# Shaping a nanobody against a DUF1330 protein

Our target was a DUF1330 domain-containing protein from Alphaproteobacteria. The site combined a helical surface, where alanines lay among charged and larger hydrophobic residues, with nearby strands carrying two arginines.

Target sequence: MPKGYWVAHIDVEDTERYKDYIAANAAPFAEYGARFLVRGGRKEVREGQMRSRTVVIEFKDFETAKACYDSVAYQDAKALRDPVSAGDMEIIEGYGG

Starting nanobody: QVQLVESGGGLVQPGGSLRLSCAASGFTISEAIMTWVRQAPGKGPEWIAVITDNGLVFRTDSTKGRFTISRDNAKNTLYLQMTSLKPEDTALYYCAKQDFDGAPDDYRGPGTQVTVSS

Computed backbone of the complex, before any changes:
């Protein structure tokens, strides 16, 4: 089964208040089996433009990745990050091979 | 070096109470996001509660308000007060420090076992 992924590029505008989102998202991420592959790691932009922080999260499958995003718990967490960050985020299916 | 050491687990009868402790060293607990997580055999980790650096608390609904996270900044120690314990609360309980750019459990302790049985 192909994995499901969140791929996000984010500018964090208030790092102290972004911590509230980090705290709030831990429960839904644990419930849905989220596994961070990239979490704001060092990067070098070689072509184009990218927001400063990149996050890649792996889930069991595409439907699970969607269910986490659509969950009440995650949407409540998202409400904490929206006013203090700007970003682009997609849910995408992995290459199963 | 960041270290977290849990204590206070053990065997307890249904309906009983326990207070788990998490002694922190190598960082100031009041400046961190701190969490409690439990893991029962054969299950994935279940998130219990978190307290933020500014004291905001989030709790899982699954414990129905029976568990309360707190900290003592002078002792650099995190607590989980557990009441009305049930057999389904049987698990390894561990605390974790959440860094902004680190993995959620990069800094976790070895855990303390809680067993609820008659």
């Amino acid at each position: 089964m192909p994995k499901g992924y969140w791929v996000a590029h984010i500018d964090v505008e208030d790092t102290e208040r972004y911590k509230d989102y980090i705290a709030a998202n831990a429960a839904p991420f644990a419930e849905y089996g989220a596994r961070f592959l990239v979490r704001g790691g060092r990067k070098e932009v070689r072509e184009g433009q990218m927001r400063s922080r990149t996050v890649v999260i792996e889930f069991k499958d595409f439907e699970t990745a969607k269910a986490c995003y659509d969950s009440v718990a995650y949407q409540d967490a998202k409400a904490l990050r929206d006013p203090v960050s700007a970003g682009d985020m997609e849910i995408i299916e992995g290459y199963g091979g | 070096q960041v270290q977290l050491v849990e204590s206070g687990g053990g065997l307890v009868q249904p309906g009983g109470s326990l207070r788990l402790s998490c002694a922190a060293s190598g960082f100031t607990i009041s400046e961190a996001i701190m969490t409690w997580v439990r893991q029962a055999p054969g299950k994935g980790p279940e998130w219990i509660a978190v307290i933020t650096d500014n004291g905001l608390v989030f709790r899982t609904d699954s414990t129905k308000g029976r568990f309360t996270i707190s900290r003592d900044n002078a002792k650099n120690t995190l607590y989980l007060q557990m009441t009305s314990l049930k057999p389904e609360d049987t698990a390894l309980y561990y605390c974790a420090k959440q860094d902004f750019d680190g993995a959620p459990d990069d800094y976790r302790g070895p855990g303390t076992q809680v067993t609820v049985s008659s």

All structures and binding outcomes here were computed rather than measured. Numbering runs sequentially along each chain, without an antibody scheme, and every mutation was in the binder.

At the start, the binder's Ile33 in CDR1, Trp47 in the framework, and Val50, Leu56 and Phe58 in CDR2 covered the helical surface. In CDR3, Phe100 lay against the target's Tyr18, while Asp101 and Gly102 reached its arginines. Each variant was compared with the best design so far, which we'll call the reference.

## The loops across the helices and strands

We begin with proline 104 to leucine, in CDR3. The predicted verdict on binding: steady. Proline had grazed the target's Phe36 and Arg39, and leucine grazed only Arg39. Neither made much contact, and the reference stood.

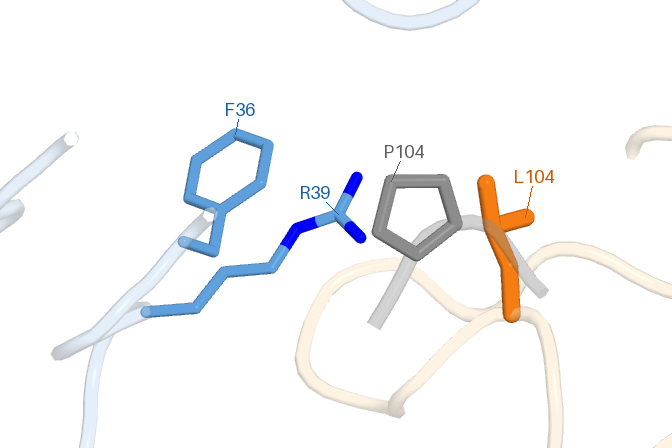
Proline 104 to leucine near target Phe36 and Arg39, with the old side chain gray, the new one orange and target residues blue. Here and below, any dashes link polar atoms that lie close in one sampled model; the discussion ignores those that don't recur across predictions.

For phenylalanine 58 to tryptophan with glycine 102 to glutamine, the computed outcome was a loss. Phe58 had rested on the target's Ala23, Ala24 and Leu80, and the Gly102 backbone had hydrogen-bonded to its Arg39. The variant could not be placed reliably, and either mutation might have been responsible.

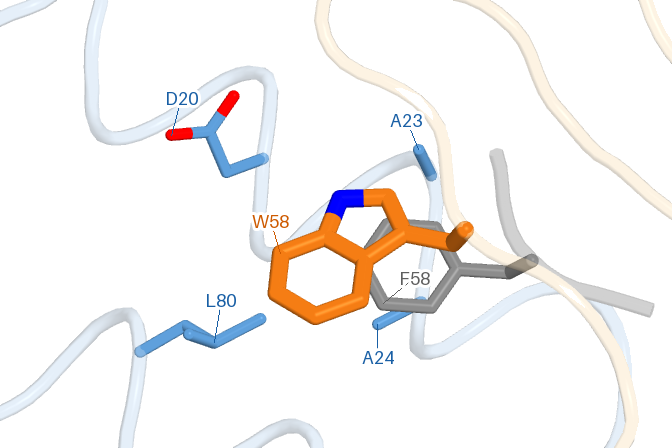
Phenylalanine 58 to tryptophan, with target Asp20, Ala23, Ala24 and Leu80.

With asparagine 54 to phenylalanine, in CDR2, predicted affinity fell. Asparagine had only brushed the target's Arg17 and Asp20. No dependable complex emerged, but a large nonpolar ring plausibly suited that charged edge poorly.

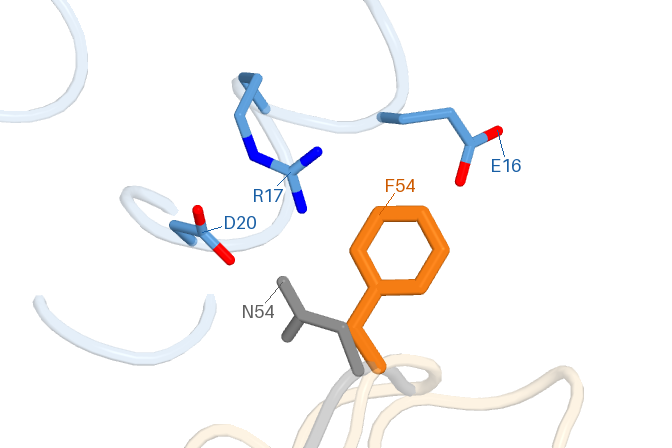
Asparagine 54 to phenylalanine, with target Glu16, Arg17 and Asp20.

A variant combining valine 50 to leucine and phenylalanine 100 to aspartate was modelled as the weaker binder. Val50 had sat on the target's Ala23, and Phe100 on its Val12, Tyr18 and Ile22. The new arrangement was uncertain; crowding at 50 or a charge in a hydrophobic patch could each explain the loss.

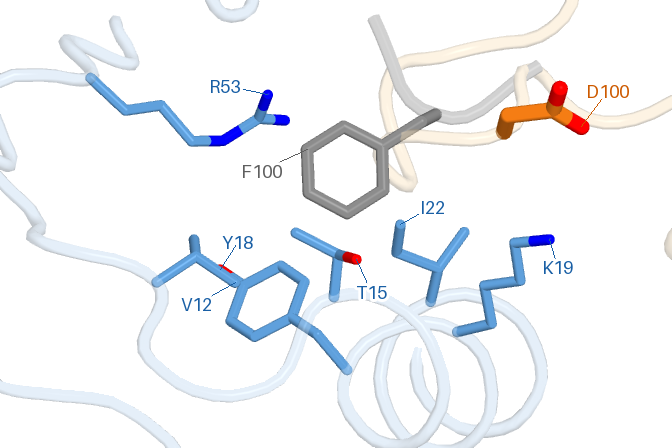
Phenylalanine 100 to aspartate, laid onto the earlier pose, with target Val12, Tyr18 and Ile22.

Isoleucine 33 to arginine was likely a setback. Isoleucine had nestled against the target's Lys19, Ile22 and Ala23. Arginine gave no convincing placement, perhaps because it brought a long, positive side chain beside that lysine.

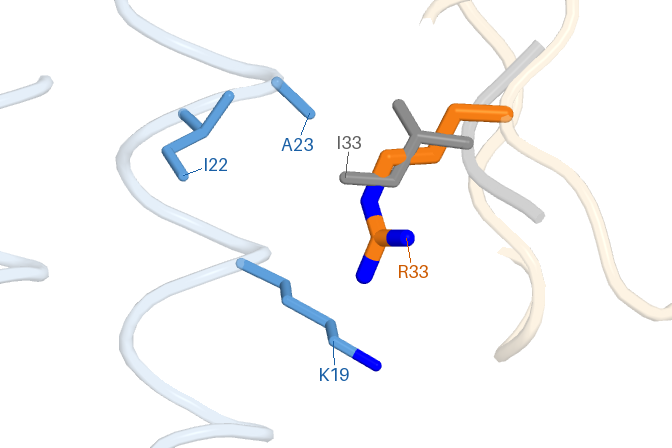
Isoleucine 33 to arginine, with target Lys19, Ile22 and Ala23.

Next came phenylalanine 58 to methionine with aspartate 101 to tyrosine, and predicted binding worsened. The pair removed both the ring over the target's alanines and the charge that formed a salt bridge with its Arg53. The geometry was unresolved, and the two effects could not be separated.

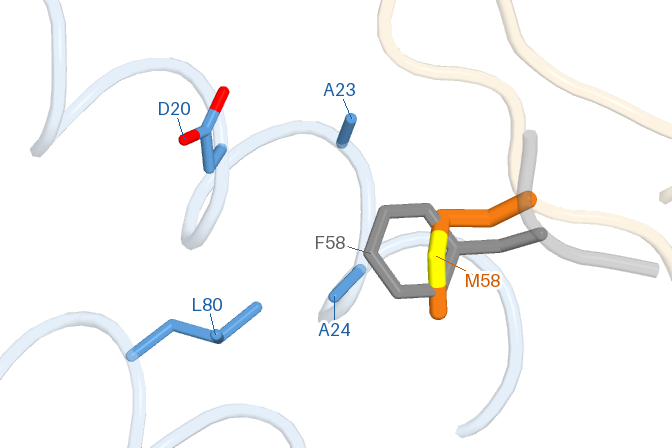
Phenylalanine 58 to methionine, with target Ala23, Ala24 and Leu80.

The modelled result of aspartate 99 to arginine with phenylalanine 100 to tyrosine was a loss. Asp99 had skimmed the target's Arg39, so arginine may have been repelled, while tyrosine added a hydroxyl to a ring that had lain among hydrophobic residues. Without a trustworthy structure, both remained guesses.

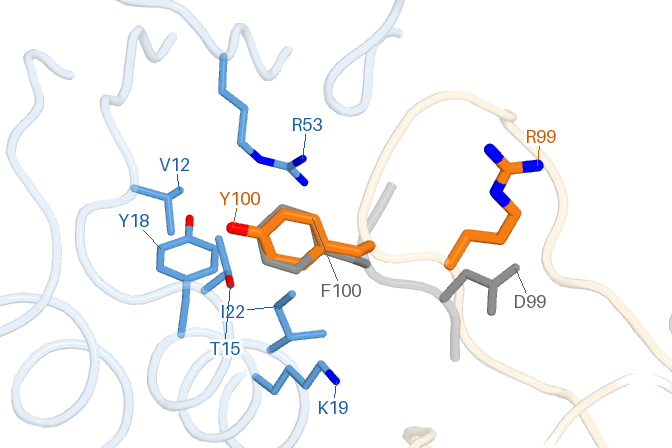
Phenylalanine 100 to tyrosine and aspartate 99 to arginine, with target Val12, Tyr18, Ile22 and Arg53.

With leucine 56 to phenylalanine and glycine 102 to tyrosine, expected affinity dropped. Leu56 had leaned on the target's Asp20, and Gly102 had offered its backbone to target Arg39. No clear binding mode emerged, and either ring may have lacked room.

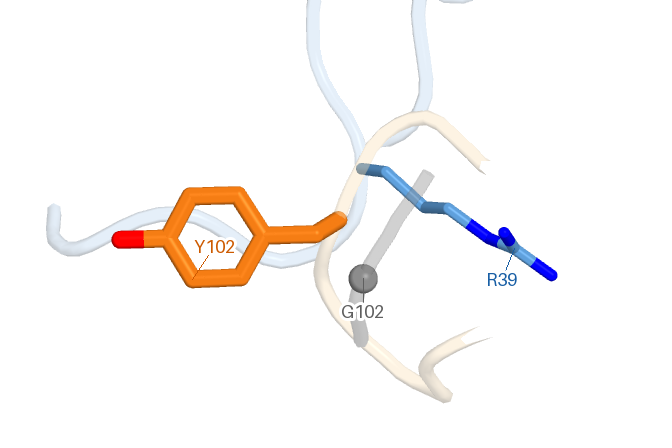
Glycine 102 to tyrosine, with target Arg39.

Phenylalanine 58 to tryptophan, now made alone, gave a weaker predicted binder. So this mutation did harm even without glutamine at 102. Its placement was unsettled, but the larger ring probably fitted less well over the target's Ala23 and Ala24.

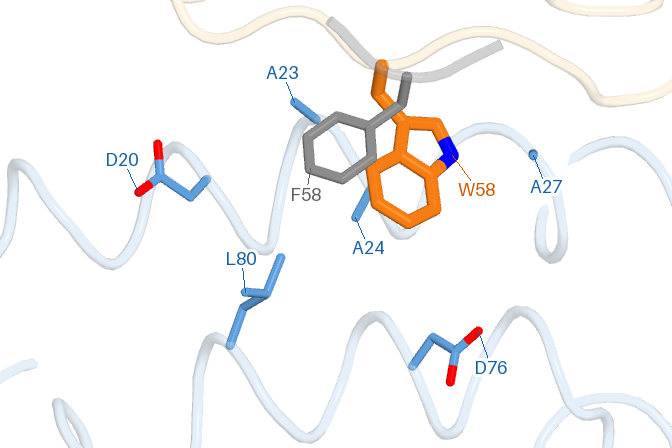
Phenylalanine 58 to tryptophan, with target Ala23, Ala24, Ala27, Asp76 and Leu80.

Pairing phenylalanine 58 to tryptophan with phenylalanine 100 to aspartate was likely a step back. Two rings that had covered the target were replaced, and no reliable complex resulted. Since tryptophan already hurt alone, we learned little about aspartate.

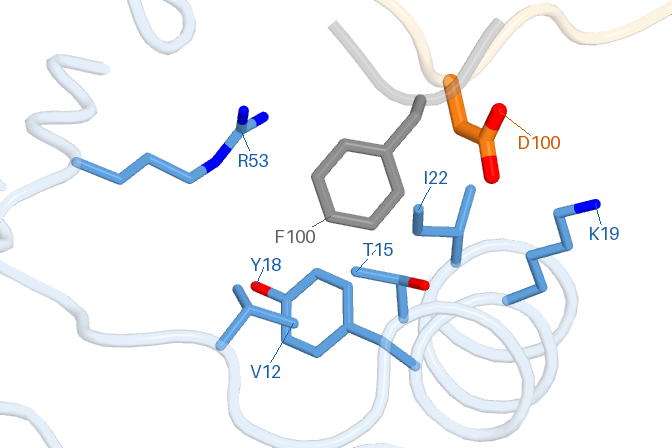
Phenylalanine 100 to aspartate, with target Val12, Tyr18 and Ile22.

For isoleucine 33 to glutamate with glycine 102 to tyrosine, the computed verdict was poorer binding. Glutamate could in principle have paired with the target's Lys19, but no firm pose supported that. Lost hydrophobic contact at 33 or added bulk at 102 may have mattered more.

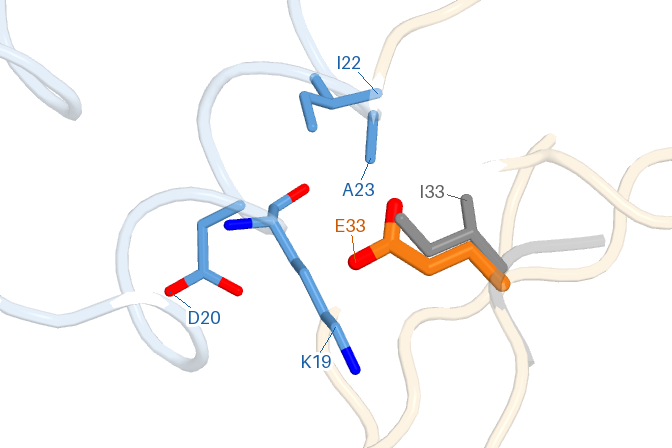
Isoleucine 33 to glutamate, with target Lys19, Asp20, Ile22 and Ala23.

## Positions 52 and 104 of the binder

The predicted outcome of threonine 52 to serine, in CDR2, was an improvement. Both residues only brushed the target's Asp20 and Ala23, so local contacts did not explain it. Elsewhere, the target's Lys19 gained a hydrogen bond from the binder's Glu31 backbone and packing from its Asp53. However, Asp53 also neared the like-charged target Asp20, and binder Phe58 lost target Leu80. Removing a methyl group may have let the loops settle differently. This variant became the reference.

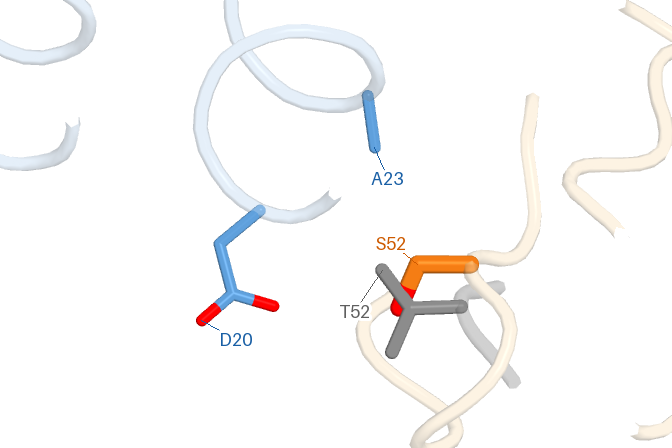
Threonine 52 to serine, with target Asp20 and Ala23.

With proline 104 to leucine on this background, computed affinity stayed where it was. Neither residue kept a consistent contact with the target, and proline remained.

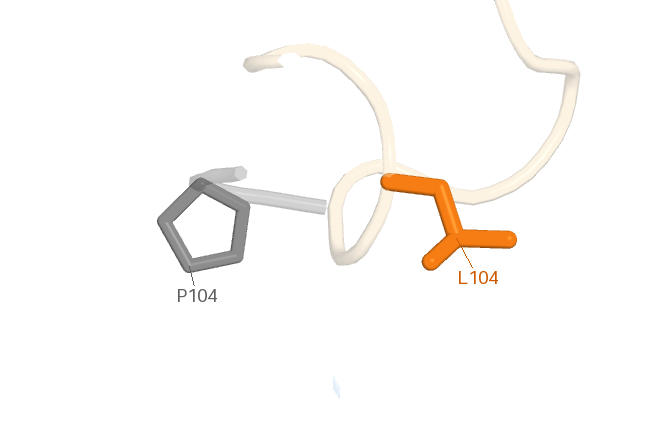
Proline 104 to leucine, with the old binder laid onto the new pose and no target residue close enough to draw.

The serine 52 to lysine variant was modelled as a far weaker binder. Although the target's Asp20 offered an opposite charge nearby, no credible complex formed. With serine ahead of threonine and lysine well behind, the position appeared short of space.

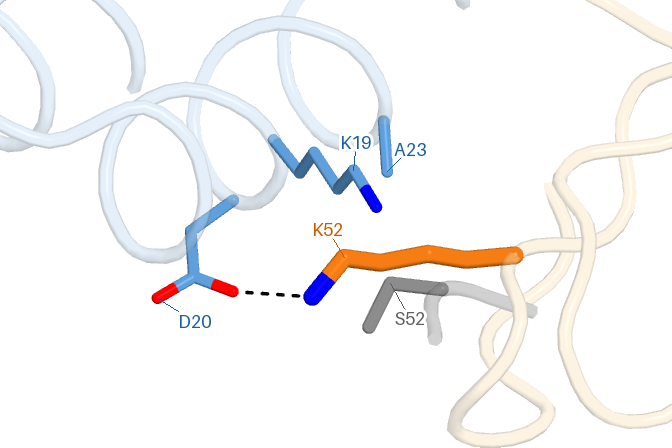
Serine 52 to lysine, with target Lys19, Asp20 and Ala23.

## CDR3 between helix and strand

Phenylalanine 100 to isoleucine was likely a large improvement. The ring had contacted the target's Val12, Tyr18 and Ile22; isoleucine met its Thr15, Tyr18 and Lys19. The backbone at 100 kept its hydrogen bond to target Arg53 and added one to Arg39. The binder's Gly102 also regained its starting bond to that Arg39, and Pro104 settled against target Phe36. The smaller, branched side chain seemingly let CDR3 sit closer to the strands. Ile100 joined Ser52 in the reference.

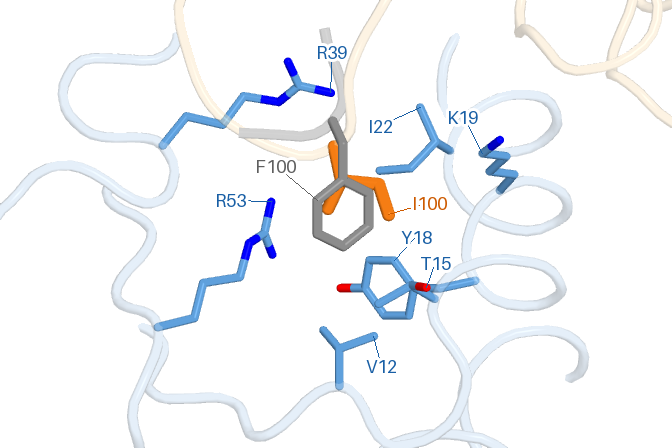
Phenylalanine 100 to isoleucine, with target Thr15, Tyr18, Lys19, Arg39 and Arg53.

## The charged end of the helix and the rim

For glutamate 31 to aspartate, in CDR1, predicted binding held steady. Both residues hydrogen-bonded to the target's Lys19 through their backbone, so side-chain length apparently mattered little.

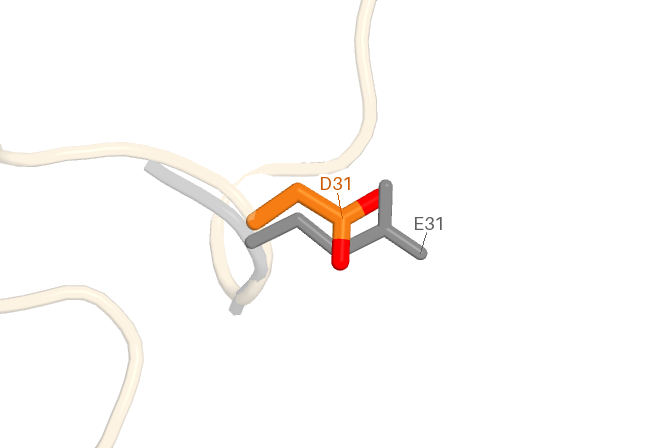
Glutamate 31 to aspartate, with no target residue close enough to draw.

The computed outcome of glutamate 31 to lysine was no real change. The same backbone bond survived even a reversal of charge, suggesting that this side chain contributed little. Glu31 stayed.

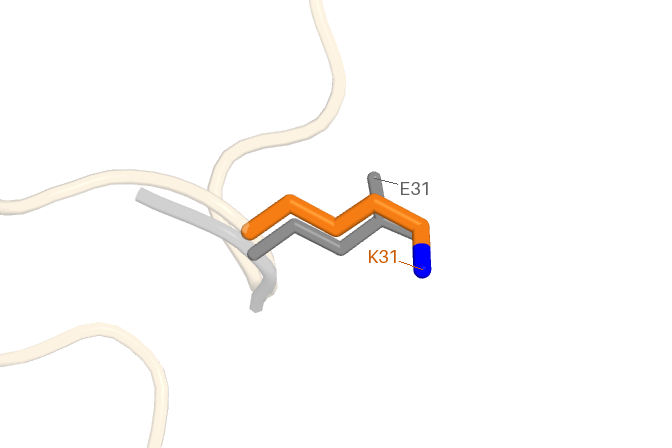
Glutamate 31 to lysine, with no target residue near enough to show.

With aspartate 53 to arginine and asparagine 54 to tyrosine, predicted affinity fell sharply. In the reference, Asp53 had sat near the target's negative Glu16 and Asp20, but formed a salt bridge with its Arg17, while Asn54 hydrogen-bonded to that Asp20. The variant had no dependable pose. Lost polar bonds or added bulk may have outweighed any relief of repulsion.

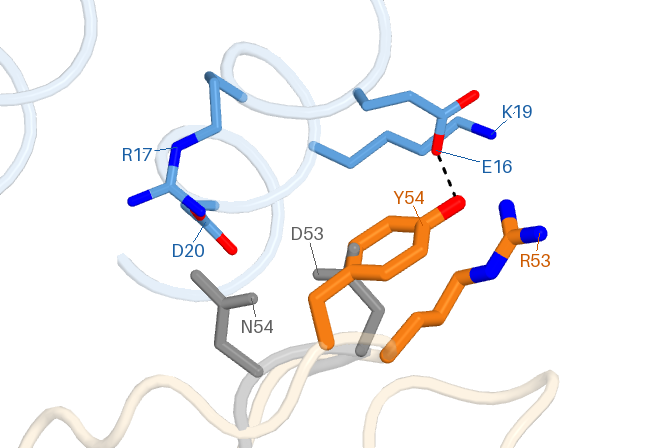
Aspartate 53 to arginine and asparagine 54 to tyrosine, with target Glu16, Arg17, Lys19 and Asp20.

The variant combining aspartate 53 to proline and proline 104 to leucine was modelled as the stronger binder. Pro53 still lay against the target's Lys19, giving up the salt bridge but also the nearness of like charges. Target Asp20 gained a hydrogen bond from the binder's Ser52, and packing from both Ser52 and Asn54. Leu104 rested on target Phe36 and Arg39, although binder Gln98 lost target Ile22.

Leucine had twice been neutral, which hinted at proline as the cause, but those comparisons preceded Ile100, so the credit belonged to the pair. Both were kept.

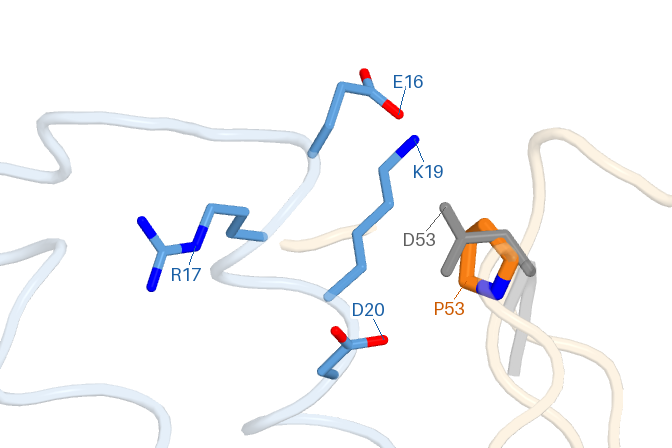
Aspartate 53 to proline, with target Glu16, Arg17, Lys19 and Asp20.

## The whole interface

That variant was the best overall, carrying threonine 52 to serine, aspartate 53 to proline, phenylalanine 100 to isoleucine and proline 104 to leucine. It was predicted to bind far better than the start, with a confidently modelled interface.

Final nanobody: QVQLVESGGGLVQPGGSLRLSCAASGFTISEAIMTWVRQAPGKGPEWIAVISPNGLVFRTDSTKGRFTISRDNAKNTLYLQMTSLKPEDTALYYCAKQDIDGALDDYRGPGTQVTVSS

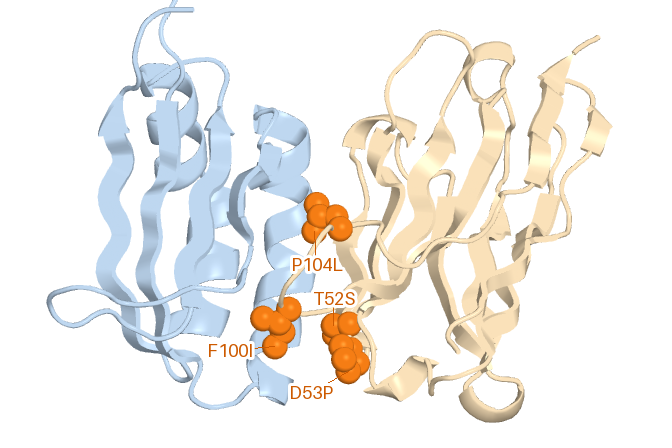
The final complex, with the target pale blue, the binder pale orange and side chains that differ from the start as orange spheres.

So what did this target want? Over its helical surface, the predictions favored a hydrophobic cover from the binder's Ile33, Trp47, Val50, Leu56 and Phe58, though only positions 33 and 58 were tested alone and Trp47 was never changed. Around the target's Lys19 and Asp20, they favored a compact, uncharged stretch of CDR2, with Ser52 and Asn54 supplying hydrogen bonds on either side of Pro53.

In CDR3, they favored branched Ile100, in a loop whose backbone bonded to the target's Arg39 and Arg53. The best design also kept acidic Asp101 and tiny Gly102, and set Leu104 against target Phe36. Binder position 31 tolerated either charge. The predictions argued against long positive side chains at binder positions 33 and 52, an aromatic ring at 54, and tryptophan at 58.